Engineer: A phenylalanine sits amid the hydrophobic site on SycD, the Pseudomonas type III secretion chaperone for YopD, with charged residues nearby.

The target sequence is: MSGPKEALKEMSESGNEQVQGLYAHACRFQEQGRLEEAEKLFRFLCIYDFYNSHYWMGLAAVYQVSGRYRKAIELYAVAFAQDRDDYRPMFYTGECQLALGAHAKARDCFEYVLEQAAHGELPRRSRAYLEDLSAGAIQ

The starting minibinder, with four helices, is: DLEKLLKSSGAEITEKTVEKLAEIIEKVAEKSGIDPLDERNAIEILRALIEEIEKSDMSPESKEILISLFKQRIEKLKAAQQ

Folding the sequences together gives this model.
């Protein structure tokens, strides 16, 4: 539930349009591949409001796309601690663990996602990853 | 798309202003070593950002928006420490 569009809608209900703009621009920079600019804005947003899991998710995603997988995992853990009902940080942690070759940890992450939800894009992708791990398709 | 959502959310901060802000954030980070996991640095970092924004070549309107935003956040953080 924490995509850029959903996060902006939640923030508009909470009231500060200028912060919504900064967050939306950070997401736009990331979408455009301007990862250094996105990182700087998401880092600021995390400091601006430590208890907004969307900011931590954004920063983690930038690190993941940049190939900085261990840092991304640390930041996804912060996002997860702040919103335990959101399984998405665990899904992306699983992808980072795959990239690091930590297959047992990746499996645990994807199994967690499936325990939380049976339907949707991320559960479907988790199922596919688990099938690939079992068949030895992922080395 | 994201651009329509930005427009519909009422965001007044332009992309050019945000690009300048990102440069200022980097400058402050080099001086202070921003740590997103250390909440204790928030007020000091916001004050440093305000100082650099005041010195920058941003439009007066952009400066007013950002400085007001950061000053309001500083006041909220101070109140929470009581």
């Amino acid at each position: 539930m924490s995509g850029p569009k959903e996060a902006l809608k939640e923030m508009s209900e909470s009231g500060n349009e200028q912060v919504q703009g900064l967050y939306a621009h950070a997401c736009r920079f990331q979408e455009q591949g301007r990862l250094e600019e996105a990182e700087k804005l998401f880092r600021f947003l995390c400091i601006y409001d430590f208890y907004n899991s969307h900011y931590w998710m954004g920063l983690a995603a930038v690190y993941q796309v940049s190939g900085r997988y261990r840092k991304a995992i640390e930041l996804y853990a912060v996002a997860f601690a702040q919103d335990r009902d959101d399984y998405r940080p665990m899904f992306y942690t699983g992808e980072c663990q795959l990239a690091l070759g930590a297959h047992a940890k990746a499996r645990d992450c994807f199994e967690y996602v499936l325990e939380q939800a049976a339907h949707g894009e991320l559960p479907r992708r988790s199922r596919a990853y688990l099938e690939d791990l079992s068949a030895g398709a992922i080395q | 798309d994201l651009e329509k959502l930005l427009k519909s959310s009422g965001a007044e901060i332009t992309e050019k202003t945000v690009e300048k802000l990102a440069e200022i954030i980097e400058k402050v980070a080099e001086k202070s070593g921003i740590d997103p996991l250390d909440e204790r640095n928030a007020i000091e970092i916001l004050r440093a950002l305000i100082e650099e924004i005041e010195k920058s070549d941003m439009s007066p309107e952009s400066k007013e928006i950002l400085i007001s935003l950061f000053k309001q956040r500083i006041e909220k953080l101070k109140a929470a420490q009581q």

Analyst: All structures and outcomes here are computed, so no judgment about binding rests on experiment. That phenylalanine is the target's Phe44. Each round mutates the parent, the best binder so far.

Engineer: The first round puts arginine in place of Glu3, which forms a salt bridge with target Arg28, and phenylalanine in place of Leu49, which rests against target Phe44. What happens?

Analyst: The predicted effect is strongly negative, and no reliable binding arrangement emerges. Charge repulsion or crowding could each be responsible.

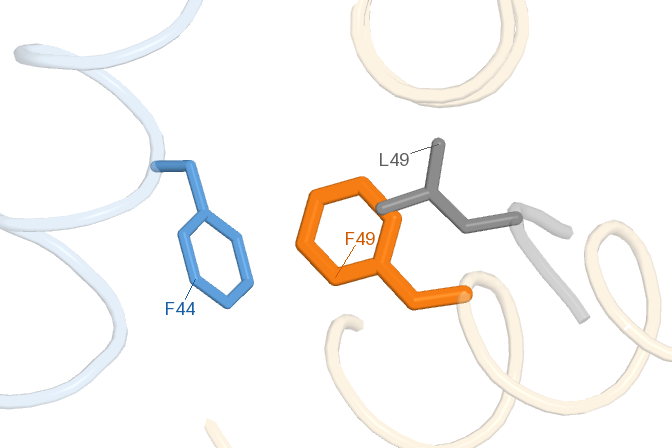
Phenylalanine in place of Leu49 near target Phe44, with the old side chain gray, the new one orange and the target blue. Dashes in these pictures mark polar contacts in a single prediction; only those that persist from model to model count as bonds in the text.

Engineer: What about alanine in place of Leu6, which touches target Ala24, and leucine in place of Glu12, a loop residue without a steady partner?

Analyst: The predicted effect is negative. Ala6 still meets Ala24, and binder Leu2 gains target Pro4. Alanine may bury less surface, or the new leucine may sit exposed.

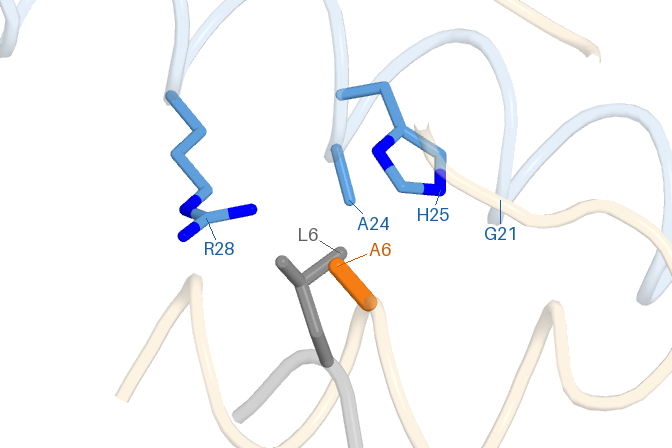
Alanine in place of Leu6, with target Gly21, Ala24, His25 and Arg28.

Engineer: And glutamate in place of Asp1, which grazes target Lys5, plus alanine in place of Glu12?

Analyst: The prediction is essentially unchanged. Neither new residue holds a steady contact, suggesting both positions are peripheral.

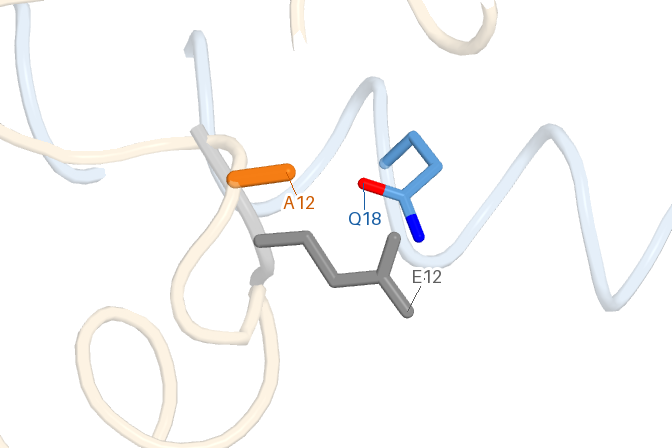
Alanine in place of Glu12, near target Gln18.

Engineer: Val18, in the binder's second helix, nestles against target His25, Phe29 and Leu41. How does isoleucine fare in its place?

Analyst: It has a strongly negative predicted effect. The binder can no longer be placed with confidence, perhaps because this spot has no room for another carbon.

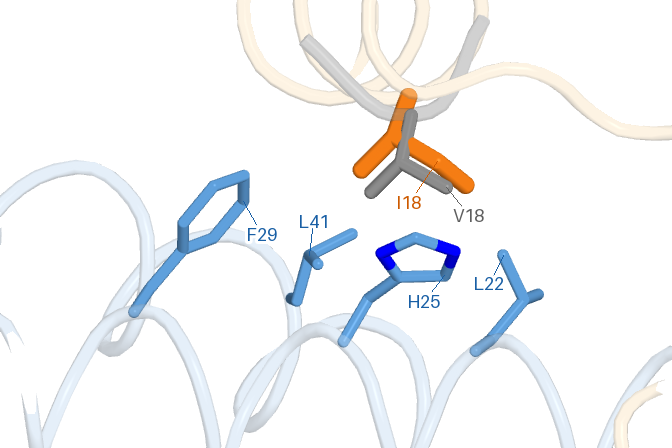
Isoleucine in place of Val18, with target Leu22, His25, Phe29 and Leu41.

Engineer: Suppose glutamine goes in place of Glu19, which pairs with target Arg34 but lies near the like-charged Glu37.

Analyst: The predicted effect is negative. Gln19 only brushes those residues and Phe29. The salt bridge seems worth more than relief from repulsion.

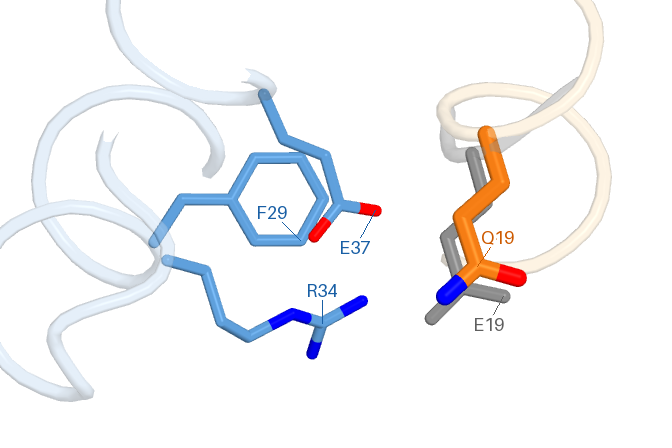
Glutamine in place of Glu19, with target Phe29, Arg34 and Glu37.

Engineer: What of methionine in place of both Leu5, which lies against target Lys5 and Leu8, and Ser9, which skims target Glu17 and Gln20?

Analyst: Together their predicted effect is negative. Met5 loses the leucine's packing and Met9 adds none, which may explain the decline.

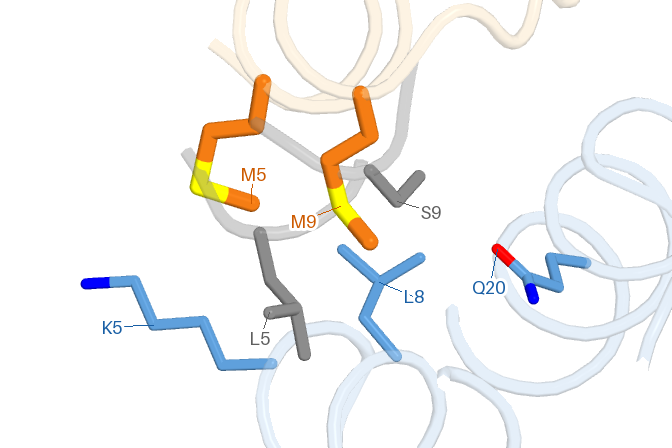
Methionine in place of Leu5 and Ser9, with the old binder overlaid on the new pose near target Lys5, Leu8 and Gln20.

Engineer: Next comes alanine in place of Val18, beside target His25, Phe29 and Leu41, with isoleucine in place of Phe70, which meets target Phe44 from the fourth helix.

Analyst: The predicted effect is positive, and this becomes the parent. Ala18 keeps His25 and Phe29, while Ile70 keeps Phe44. Binder Leu21 and Ala22 now reach Leu41, although salt bridges to target Lys40 and Asp49 disappear. Smaller side chains may let the helices settle closer, but neither mutation can be credited alone.

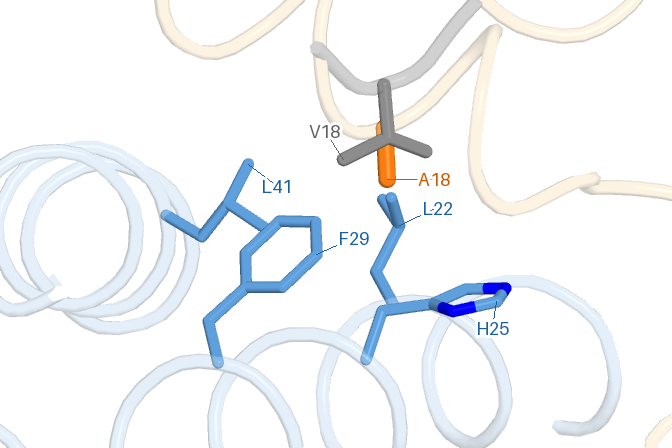
Alanine in place of Val18, with target Leu22, His25, Phe29 and Leu41.

Engineer: In this parent, Leu2 only grazes target Ala24, Cys27, Arg28 and Glu31. Does alanine in its place matter?

Analyst: The predicted effect is neutral, so the parent stays. Ala2 has no steady partner, but there was apparently little to lose.

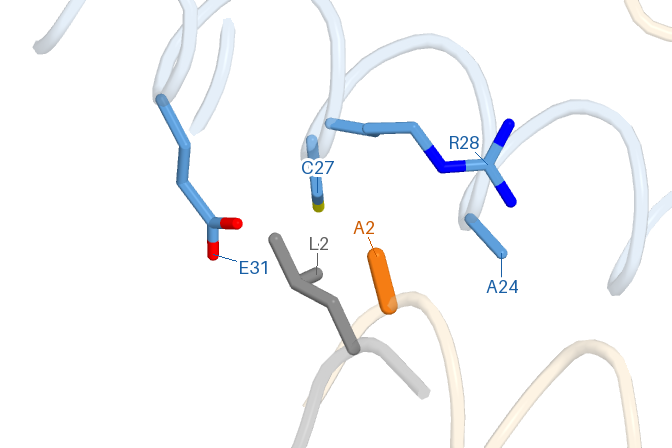
Alanine in place of Leu2, with target Ala24, Cys27, Arg28 and Glu31.

Engineer: How about tyrosine in place of Leu6, against target Ala24, and arginine in place of Glu19, which touches target Phe29 and pairs with Arg34?

Analyst: That round comes out negative in the predictions. Arg19 pairs with target Glu37 but brings positive charge near Arg34, and Tyr6 loses Ala24. Either change could outweigh the new salt bridge.

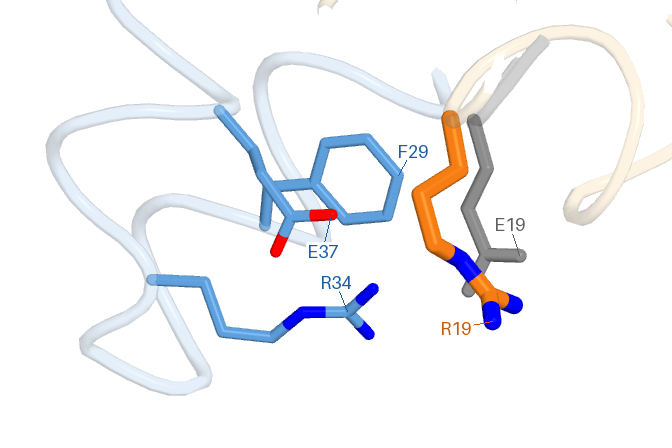
Arginine in place of Glu19, with target Phe29, Arg34 and Glu37.

Engineer: And threonine in place of Ser9, which brushes target Glu17, with valine in place of Leu46, which meets target Ile47 from the third helix?

Analyst: The predicted effect is large and negative. Thr9 remains marginal, and Val46 loses hold of the target. Both new residues are beta-branched and may strain their helices, though the contacts alone hardly explain so large a drop.

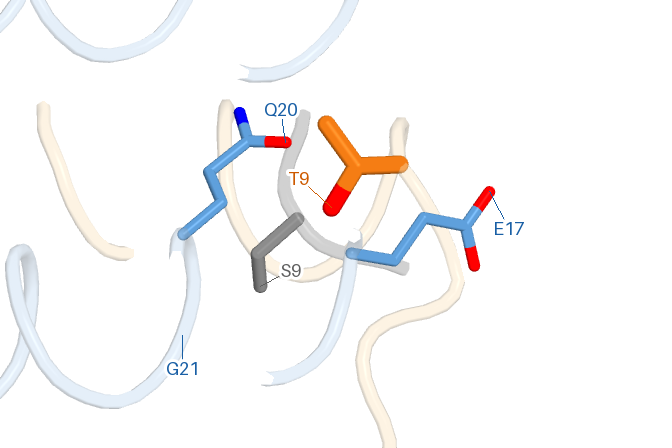
Threonine in place of Ser9, with target Glu17, Gln20 and Gly21.

Engineer: What does valine do in place of Ile25, which leans on target Lys40 and Phe44?

Analyst: Its predicted effect is positive, and it is carried forward. Val25 keeps Lys40, while binder Leu21 takes up Phe44 and Ser9 settles against target Gln20. Trimming the second helix plausibly lets neighbouring residues fit better.

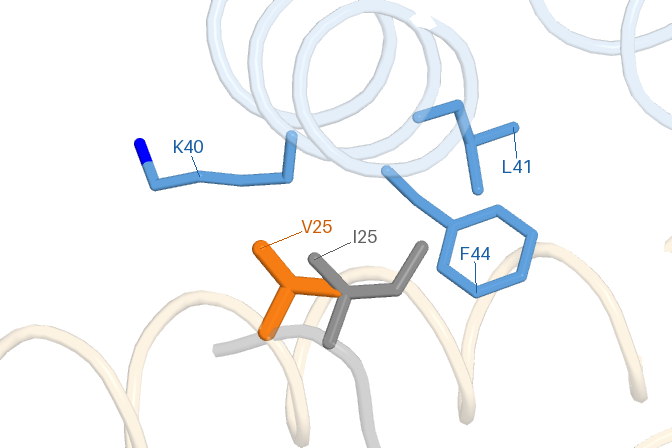
Valine in place of Ile25, with target Lys40, Leu41 and Phe44.

Engineer: Consider tryptophan in place of Asp38, a loop residue that just reaches target Phe50.

Analyst: A strongly negative effect is predicted. Trp38 lies against target Arg43, Cys46 and Ile47, but binder Ser9, Ala22 and Pro36 lose their packing against Gln20, Lys40 and Ile47, respectively. The bulky ring may gain its contacts by shifting the rest of the binder.

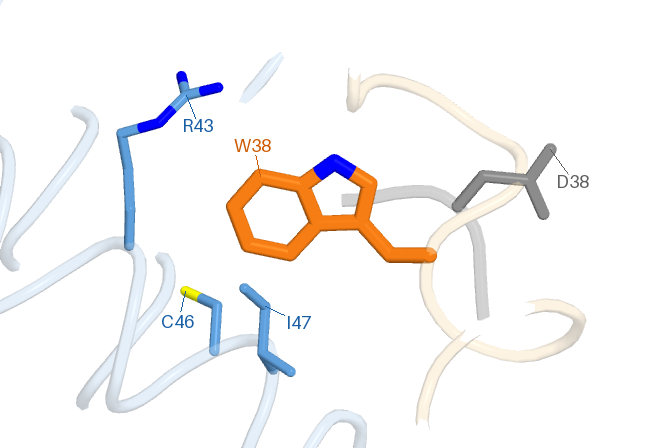
Tryptophan in place of Asp38, with target Arg43, Cys46 and Ile47.

Engineer: In the same loop, what about methionine in place of Ile34, which has no steady partner, and isoleucine in place of Pro36, which touches target Ile47?

Analyst: Here the predicted effect is positive, and both enter the parent. Met34 lies along target Arg43 and forms a backbone hydrogen bond with it, while Ile36 spans Arg43, Ile47 and Trp56. Binder Arg73 also regains its salt bridge to target Asp49. Removing proline may free the loop to cover this patch, though the two contributions cannot be separated.

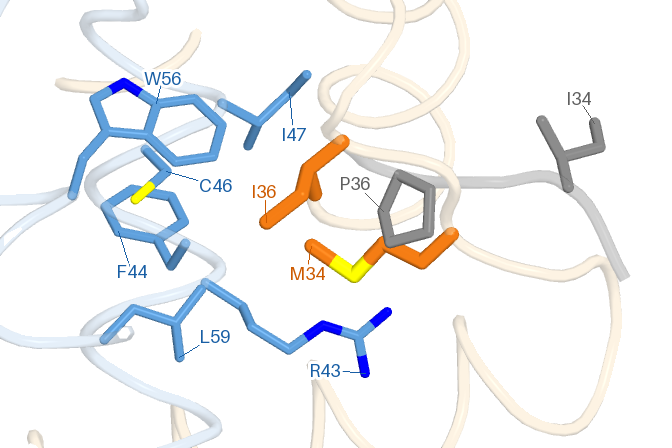
Isoleucine in place of Pro36 and methionine in place of Ile34, with target residues including Arg43, Ile47 and Trp56.

Engineer: And methionine in place of Ile45, which also touches target Ile47?

Analyst: The prediction hardly moves, and the parent stands. Met45 keeps Ile47, and nearby gains and losses in packing appear to cancel.

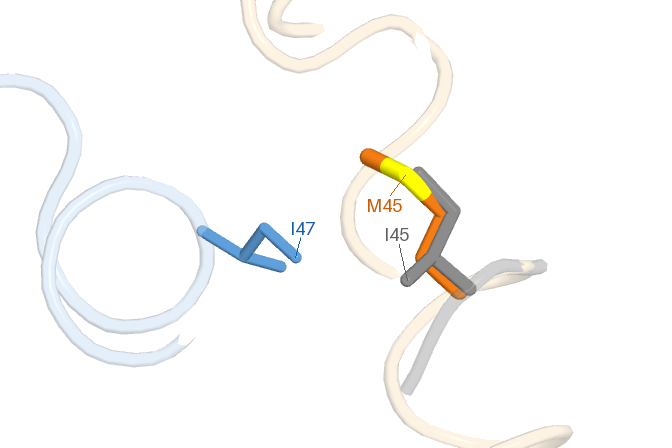
Methionine in place of Ile45, beside target Ile47.

Engineer: What follows from alanine in place of Leu5, against target Lys5 and Leu8, and glycine in place of Glu15, which touches target Phe29 and pairs with Arg34?

Analyst: The predicted effect is neutral, so neither is kept. Only glancing contacts remain at both positions, and that salt bridge is gone. The contacts do not explain why this costs so little.

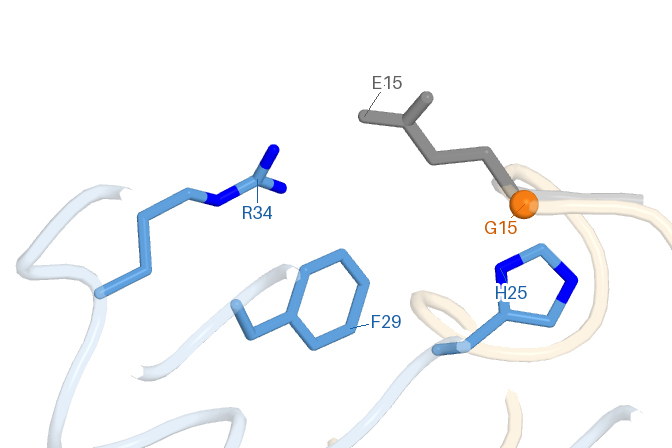
Glycine in place of Glu15, with target His25, Phe29 and Arg34.

Engineer: What about tyrosine in place of that same Leu5?

Analyst: Little change is predicted, and leucine stays. Tyr5 touches target Leu8 and Ala24 and hydrogen-bonds to Gln20, but gives up Lys5, apparently an even trade.

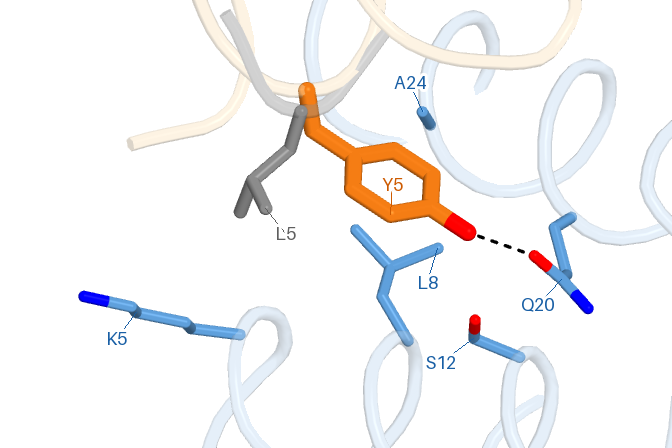
Tyrosine in place of Leu5, with target Lys5, Leu8, Ser12, Gln20 and Ala24.

Engineer: And histidine in place of Gly10, which skims target Glu17 and Gly21, with lysine in place of Glu19, the partner of target Arg34?

Analyst: Their predicted effect is negative. His10 finds no steady partner, Lys19 touches target Glu37 but sits near the positive Arg34, and binder Met34 loses target Arg43. Every replacement of Glu19 sacrifices its bridge to Arg34, a likely shared cost, although only glutamine is tested alone.

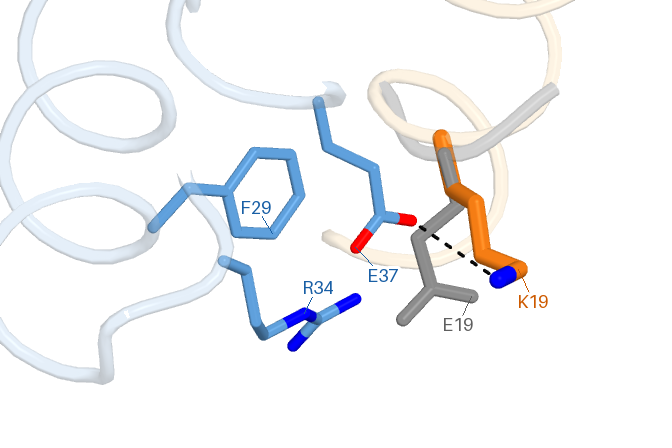
Lysine in place of Glu19, with target Phe29, Arg34 and Glu37.

Engineer: Which design comes out best?

Analyst: The one with alanine in place of Val18, valine in place of Ile25, methionine in place of Ile34, isoleucine in place of Pro36 and isoleucine in place of Phe70. Relative to the start, the predicted effect is strongly positive, and the interface is modelled with confidence.

Its sequence is: DLEKLLKSSGAEITEKTAEKLAEIVEKVAEKSGMDILDERNAIEILRALIEEIEKSDMSPESKEILISLIKQRIEKLKAAQQ

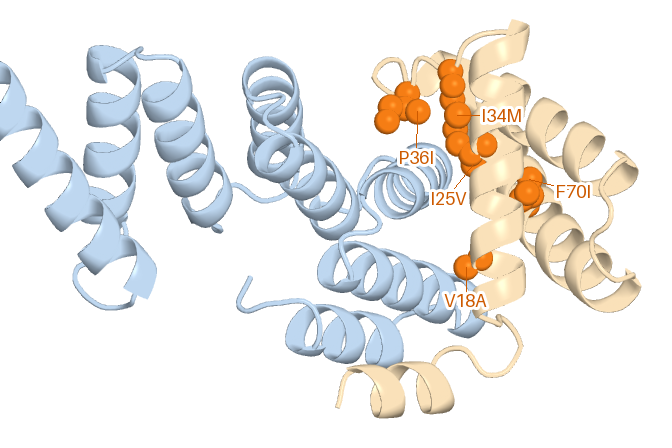
The final complex, with the target pale blue, the binder pale orange and the side chains that differ from the start as orange spheres.

Engineer: So what does this target want from a binder?

Analyst: The predictions favor aliphatic side chains around target Phe44, supplied by binder Leu21, Leu49 and Ile70. Along the second helix they favor compact residues at 18 and 25, and an acid at 19 facing target Arg34. In the following loop, they favor hydrophobic residues at 34 and 36 that together cover target Arg43, Ile47 and Trp56. Binder positions 2, 5 and 15 look more tolerant.

They disfavor extra bulk at 18, tryptophan at 38, and losing the negative charge at 19. Keeping binder Glu3, Leu6, Leu46 and Leu49 also looks prudent, though that evidence comes only from paired mutations.